An exposed methionine, next to an isoleucine on a short helix, marked the binding site on this target, an HPr family phosphocarrier protein from Bacillaceae. The binder was a helical minibinder of 87 residues. All structures and binding effects described here were computed, and none was measured.

Target sequence: MIEKKVTVLLKHGLQARAGSKFVEKASAFNSDINIIKNGRLVVGKSIMGVMTLAVRQGEEIYLTADGTDEQNAIVALETFLLNKE

Starting design: DEVERIIKLMKKDLKAFYRKIYKKSGGNRKITNRIINALRNGDYDSAEKLAKDIGIDAKKEIAFMRRSVELIAEGRYEEFREYLKSV

In silico complex, binder last:
């Protein structure tokens, strides 16, 4: 399992468009993916979880990946979260 | 479109939620199935209480599911689009 603290730089955070894209990208990995904000953990492959976490630009989260492709998942998802566009 | 994408993802959400519940319950299939079946049947209050009993605060997720299913089932897609902006 890998856990990484990420400051989200997405222009609109994980709002509807970015949130759905995150979930689709996370779903392509075998690993379990979670996002933790202020102690609240949601499943990164769940649109209900990601939308209701209400992550804004500039907020810190913990991203976790646990599985056979956990390193690839962390790299890809962190890269997505650090994209300002 | 974005509404269609979110609807498609919601169809998969019970699988992801099942996994969270199963892990949190220590692999207890009986309580996990009970919570998931409550969600499938629209028994959202029961699902929230059962999840809370095992230490899962899913109030926001269940509220999102409840409102989304209501709007989608009634074909109120413009209202759903506005709801998505407010979450």
């Amino acid at each position: 399992m890998i856990e990484k603290k990420v400051t989200v730089l997405l222009k609109h955070g994980l709002q509807a468009r970015a949130g759905s894209k995150f979930v689709e990208k996370a779903s392509a990995f075998n690993s379990d993916i979670n996002i933790i904000k202020n102690g609240r953990l949601v499943v990164g492959k769940s649109i209900m979880g990601v939308m209701t976490l209400a992550v804004r630009q500039g907020e810190e989260i913990y991203l976790t990946a646990d599985g056979t492709d956990e390193q690839n998942a962390i790299v890809a998802l962190e890269t997505f979260l650090l994209n300002k566009e | 479109d974005e509404v269609e994408r979110i609807i498609k993802l919601m169809k998969k959400d019970l699988k992801a939620f099942y996994r969270k519940i199963y892990k949190k319950s220590g692999g207890n299939r009986k309580i996990t199935n009970r919570i998931i079946n409550a969600l499938r049947n629209g028994d959202y209050d029961s699902a929230e209480k059962l999840a809370k009993d095992i230490g899962i605060d899913a109030k926001k997720e269940i509220a999102f599911m409840r409102r989304s299913v209501e709007l989608i089932a009634e074909g109120r897609y413009e209202e759903f689009r506005e709801y998505l902006k407010s979450v």

At the start, binder helix 1 ran from target R17, S20 and E24, past S46 and I47, to the strands carrying V43 and D32. Binder helix 4 covered that methionine, target M48, along with M51 and T52. Each step below made one binder mutation in the running best and was compared with it.

Step 1, F17L, ranked better and became the running best. Neither side chain at this helix 1 position made steady contact with the target, and binder I6 lost its contact with target I47, so the contacts did not explain the gain.

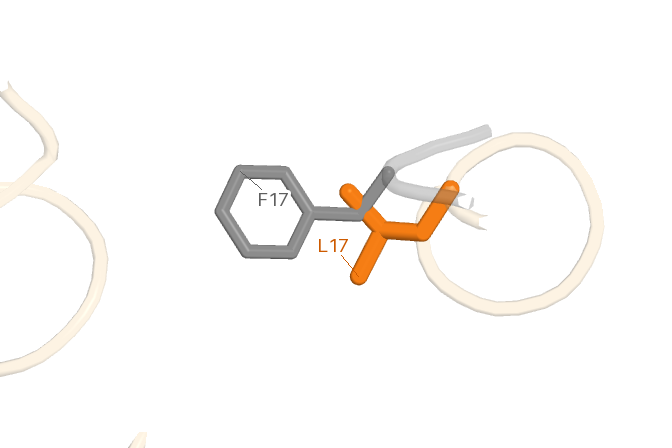
F17L, with the old binder laid onto the new pose, the old side chain gray and the new one orange; target residues, blue in close-ups, are too distant to appear. These views use one predicted model apiece and draw its polar contacts as dashes; the description keeps to bonds found in a majority of the models.

Step 2, V87F, was predicted to destabilize the complex greatly. The binder's terminal valine had rested against target M51 and made a backbone hydrogen bond to target R56. With phenylalanine the binder could not be placed reliably, perhaps because the ring was too bulky for that spot.

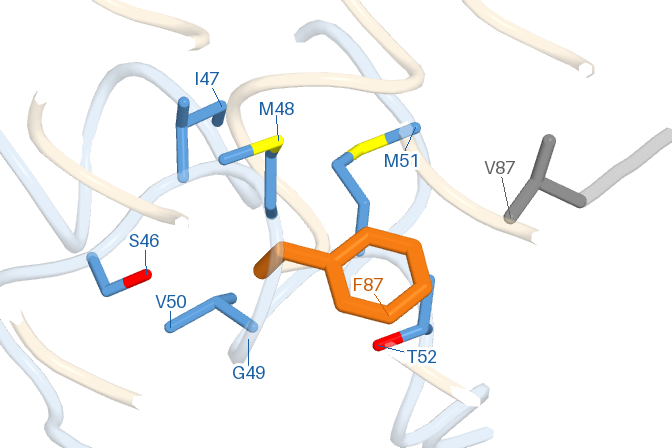
V87F laid onto the earlier pose, beside target residues S46 through T52.

Step 3, K12G, ranked worse, so the lysine stayed. Glycine removed a hydrogen bond from helix 1 to target S27. Other contacts shifted too: binder M10 left target M48, for example, while binder R19 gained a salt bridge to target D32. The lost bond may have mattered, as may glycine's tendency to loosen a helix.

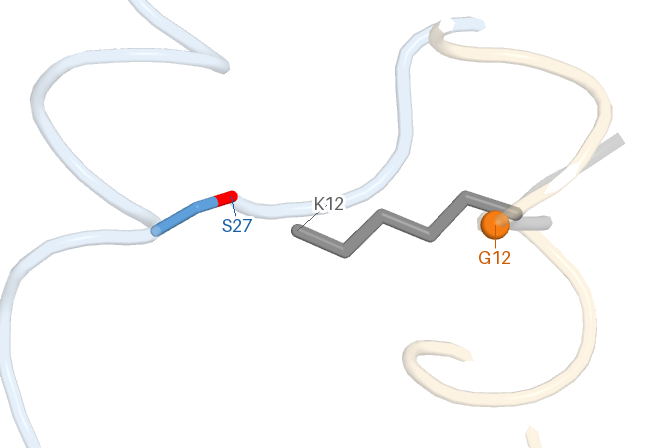
K12G with target S27.

Step 4 tried M10V, which ranked far worse. The methionine had reached from helix 1 to target I47 and M48, and the variant had no dependable binding mode. Valine is shorter and probably could not span the distance to that hydrophobic pair.

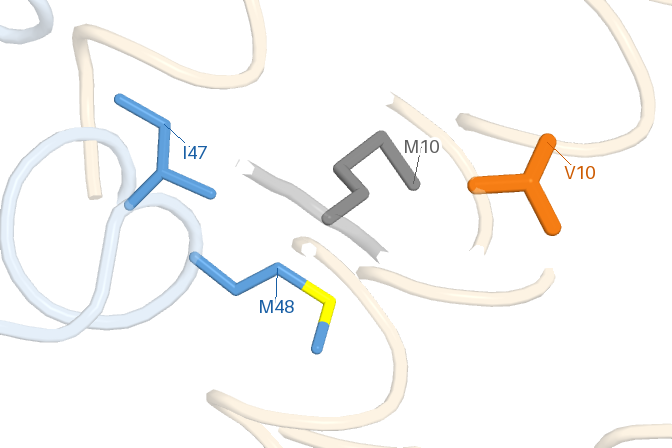
M10V superimposed on the earlier pose, with target I47 and M48.

Step 5, M65K, was predicted to stabilize the complex and was carried forward with F17L. On helix 4, lysine lay against target M48 as methionine had, something its long aliphatic stem allows. Binder R5 gained contact with target K21, and binder I6 with target S20 and I47, while contacts from binder M10 to M48, K12 to S27 and K85 to Q15 disappeared. The benefit may have come from this resettling or from the added charge.

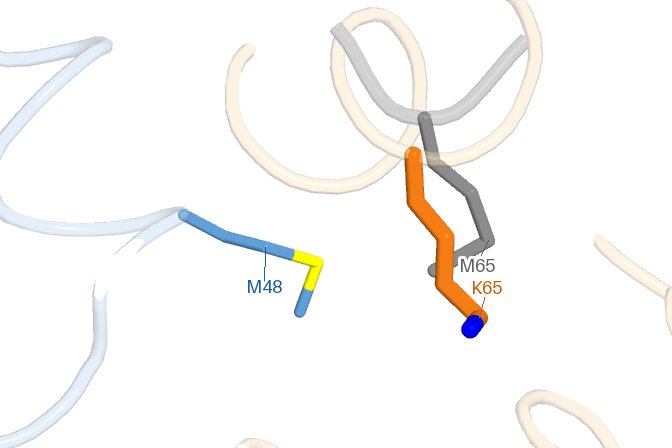
M65K with target M48.

Step 6, R19K, left the ranking about the same and was not kept. Both residues sat against target D32 and formed a salt bridge with it, suggesting that either positive side chain served at this helix 1 position.

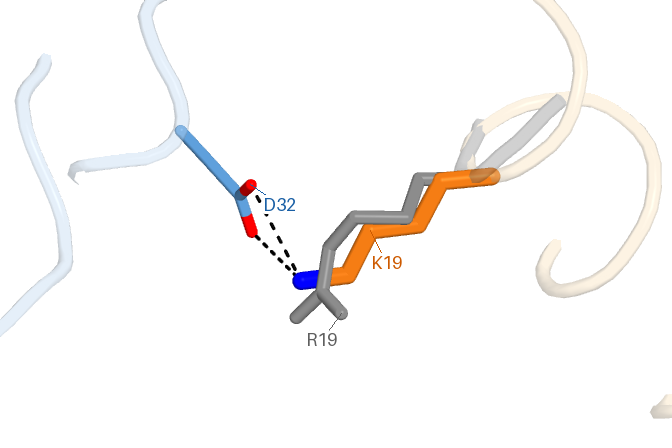
R19K with target D32.

In step 7, L9I ranked far worse. Leucine had nestled among target S20, V23, E24 and I47, where two target helices meet, and the isomer gave no trustworthy pose. Since both are similarly hydrophobic, shape was the likely cause: isoleucine branches closer to the backbone and fills a pocket differently.

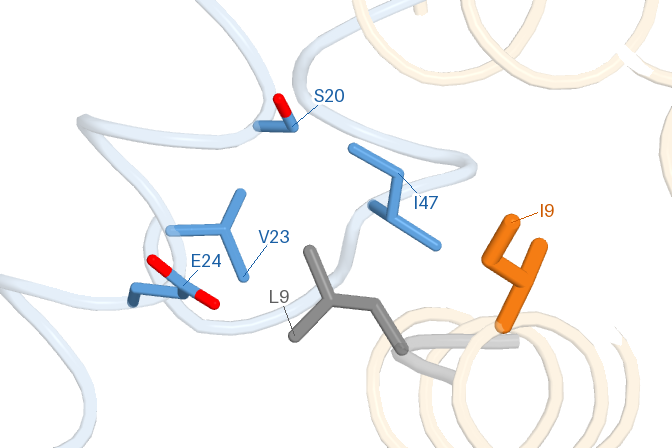
L9I laid onto the earlier pose, among target S20, V23, E24 and I47.

Step 8, E2Y, was predicted to destabilize the complex severely. The glutamate near the start of helix 1 had leaned on target A16 and R17, whereas the variant's placement was uncertain. An acid plausibly suited the neighboring arginine better than a large neutral ring did.

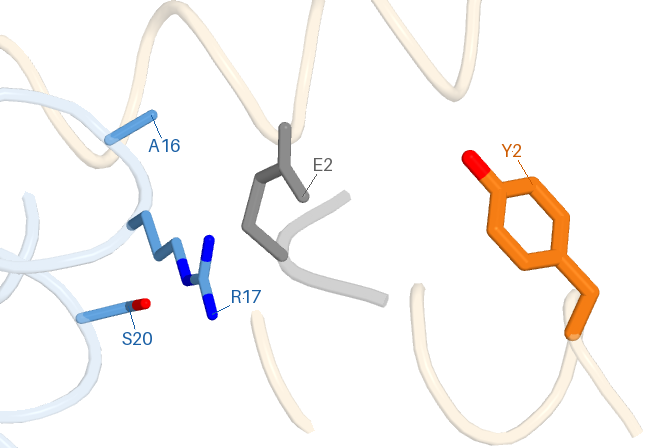
E2Y overlaid on the earlier pose, with target A16, R17 and S20.

Step 9 tried R5D, and the design ranked far worse. Arginine had formed a salt bridge with target E24, hydrogen-bonded to S20 and lain along K21. No reliable complex emerged with aspartate, which is much shorter and would be expected to repel E24.

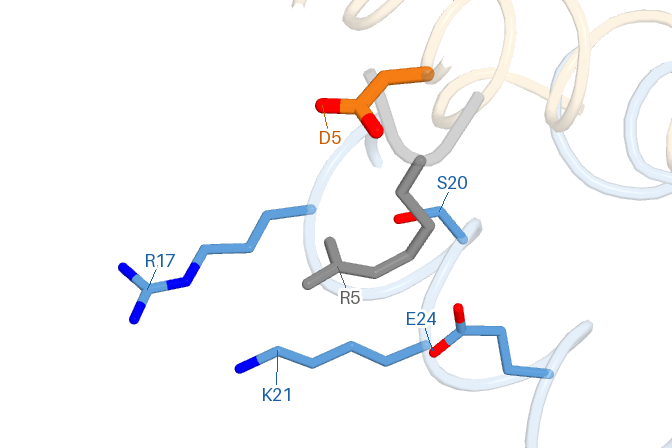
R5D on the earlier pose, facing target R17, S20, K21 and E24.

Step 10, K65E, was predicted to destabilize the complex strongly. Lysine had touched target M48, and glutamate left the binding mode unresolved. The order here, lysine over methionine over glutamate, suggested a charge preference, although contact with the neutral M48 could not account for one.

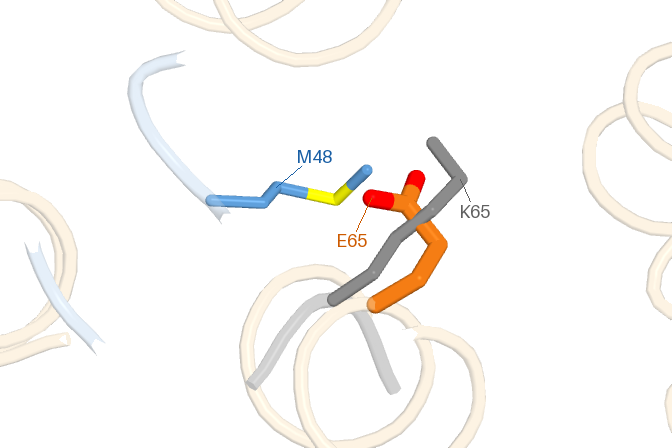
K65E laid onto the earlier pose, with target M48.

In step 11, D13S ranked far worse. From the middle of helix 1, aspartate had hydrogen-bonded to target S46 and the backbone of I47 while touching M48. Serine held no steady contact, and the binder took a different pose. Carboxylates suit the free backbone NH groups at the start of a helix, and a short, neutral hydroxyl was probably a poor substitute.

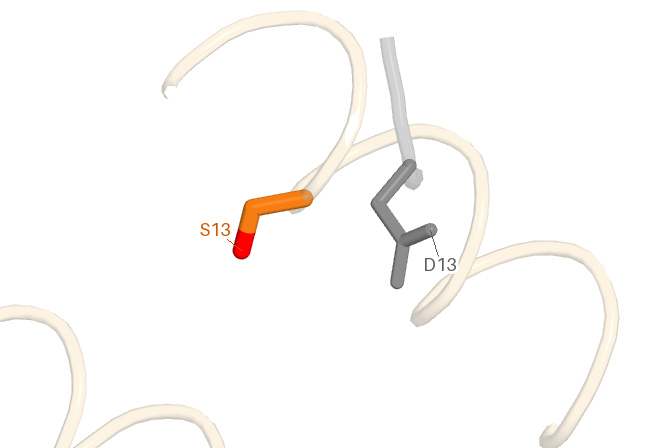
D13S, with the old binder laid onto the new pose and no target residue near enough to draw.

Step 12, K23A, made little difference to the ranking, and the running best kept its lysine. That helix 1 side chain had only grazed target D32, and alanine made no steady contact, so there was apparently little to lose.

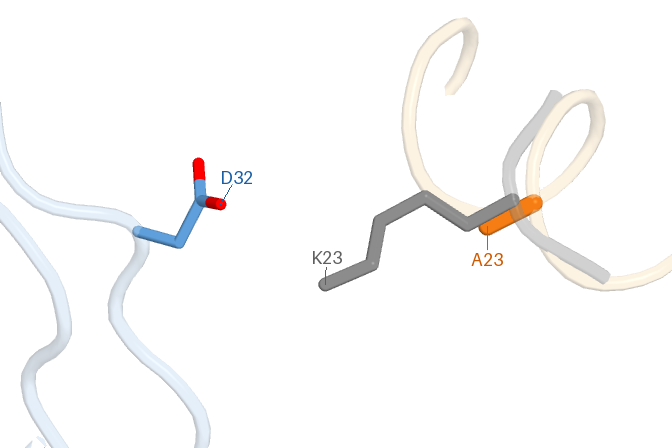
K23A with target D32.

Step 13, D13Y, was predicted to destabilize the complex greatly. The hydrogen bonds to target S46 and I47 were lost, tyrosine found no lasting partner, and the pose changed. With both a small and a large hydroxyl-bearing residue faring badly, the compact carboxylate looked like the important feature.

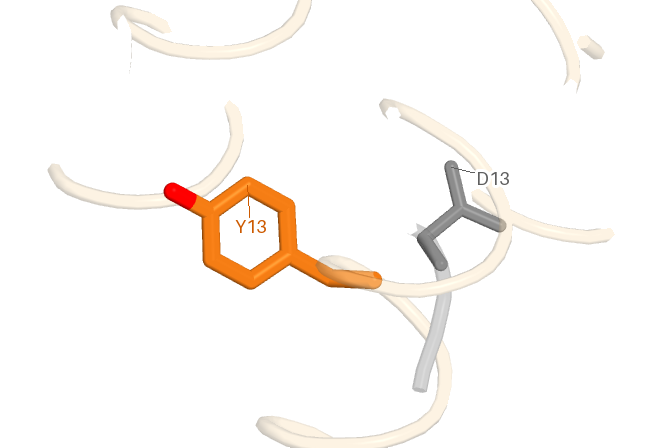
D13Y, with the old binder superimposed on the new pose and no target residue within drawing range.

Step 14 tried R5Y, which ranked far worse. In place of arginine's contacts with target S20, K21 and E24, there was no well-defined arrangement. Tyrosine is large but uncharged, so this result and R5D together pointed to a need for reach combined with positive charge.

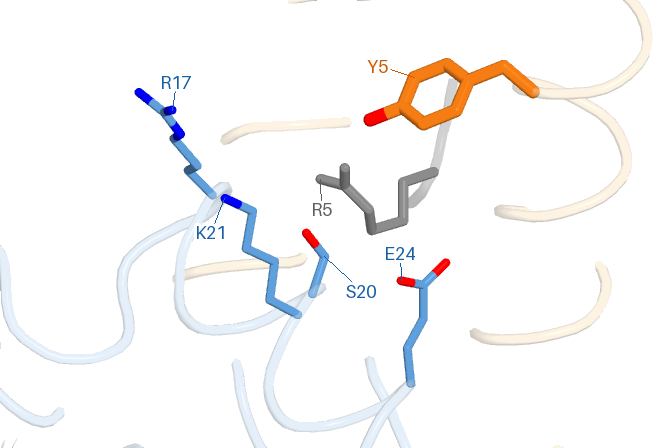
R5Y on the earlier pose, with target R17, S20, K21 and E24.

Step 15, K20H, was predicted to stabilize the complex and joined the running best. On helix 1, lysine had touched target V43 and hydrogen-bonded to the backbone of target L41. Histidine kept only the V43 contact. Its ring may have fitted the valine better, but the contacts alone did not explain the improvement.

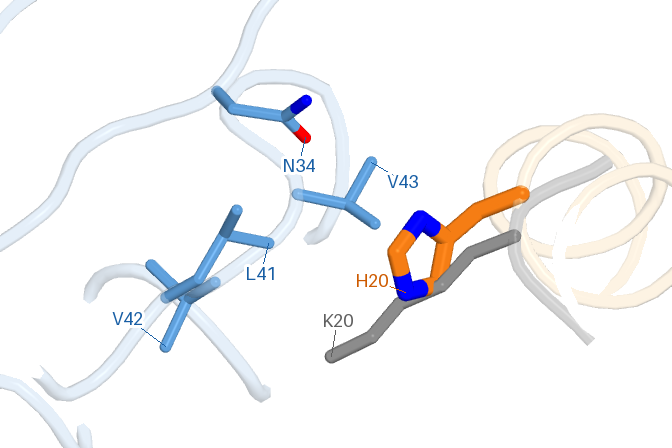
K20H with target N34, L41, V42 and V43.

In step 16, M10A ranked far worse and was dropped. Methionine had pressed against target I47, which alanine scarcely reached, and binder I6 lost contact with target S20. As with valine, the side chain was probably too short.

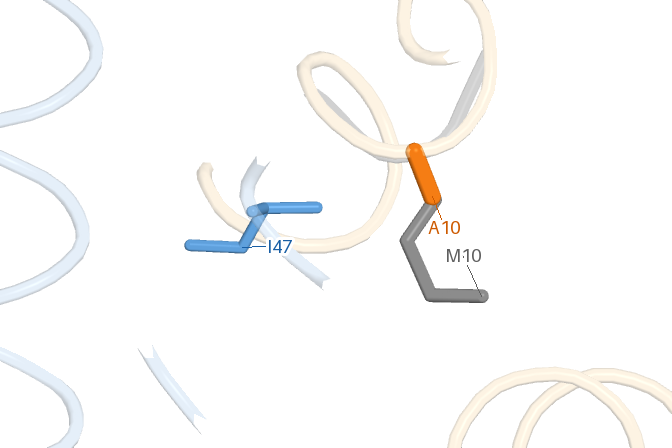
M10A with target I47.

The best design overall was F17L/K20H/M65K, which ranked far better than the start and had a confidently predicted interface. In that model, binder L17 lay against target V43 and S46, contacts not seen when it was introduced.

Final design: DEVERIIKLMKKDLKALYRHIYKKSGGNRKITNRIINALRNGDYDSAEKLAKDIGIDAKKEIAFKRRSVELIAEGRYEEFREYLKSV

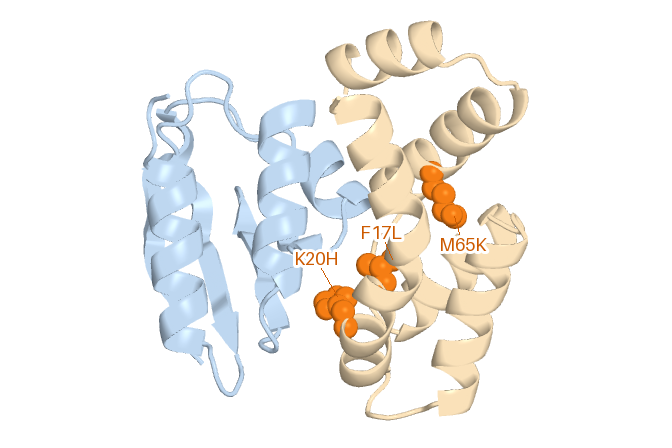
The whole final complex, with the target pale blue, the binder pale orange and the side chains of F17L/K20H/M65K as orange spheres.

For this target, the predictions favored a binder that covered the hydrophobic patch of I47, M48 and M51 and placed specific polar groups around it. On binder helix 1, that meant aspartate at 13 for target S46 and the I47 backbone, arginine at 5 for target S20 and E24, leucine at 9 between the target helices, and a long hydrophobic residue at 10 for target I47. Leucine at 17 and histidine at 20 were preferred near target V43. On helix 4, lysine did best at 65, while F64 covered target M48, M51 and T52 but was never varied. Binder positions 19 and 23 tolerated lysine and alanine, respectively. The predictions disfavored replacing binder R5 or D13, β-branching at 9, short side chains at 10, glycine at 12, an acid at 65, and aromatic rings at 2 or 87.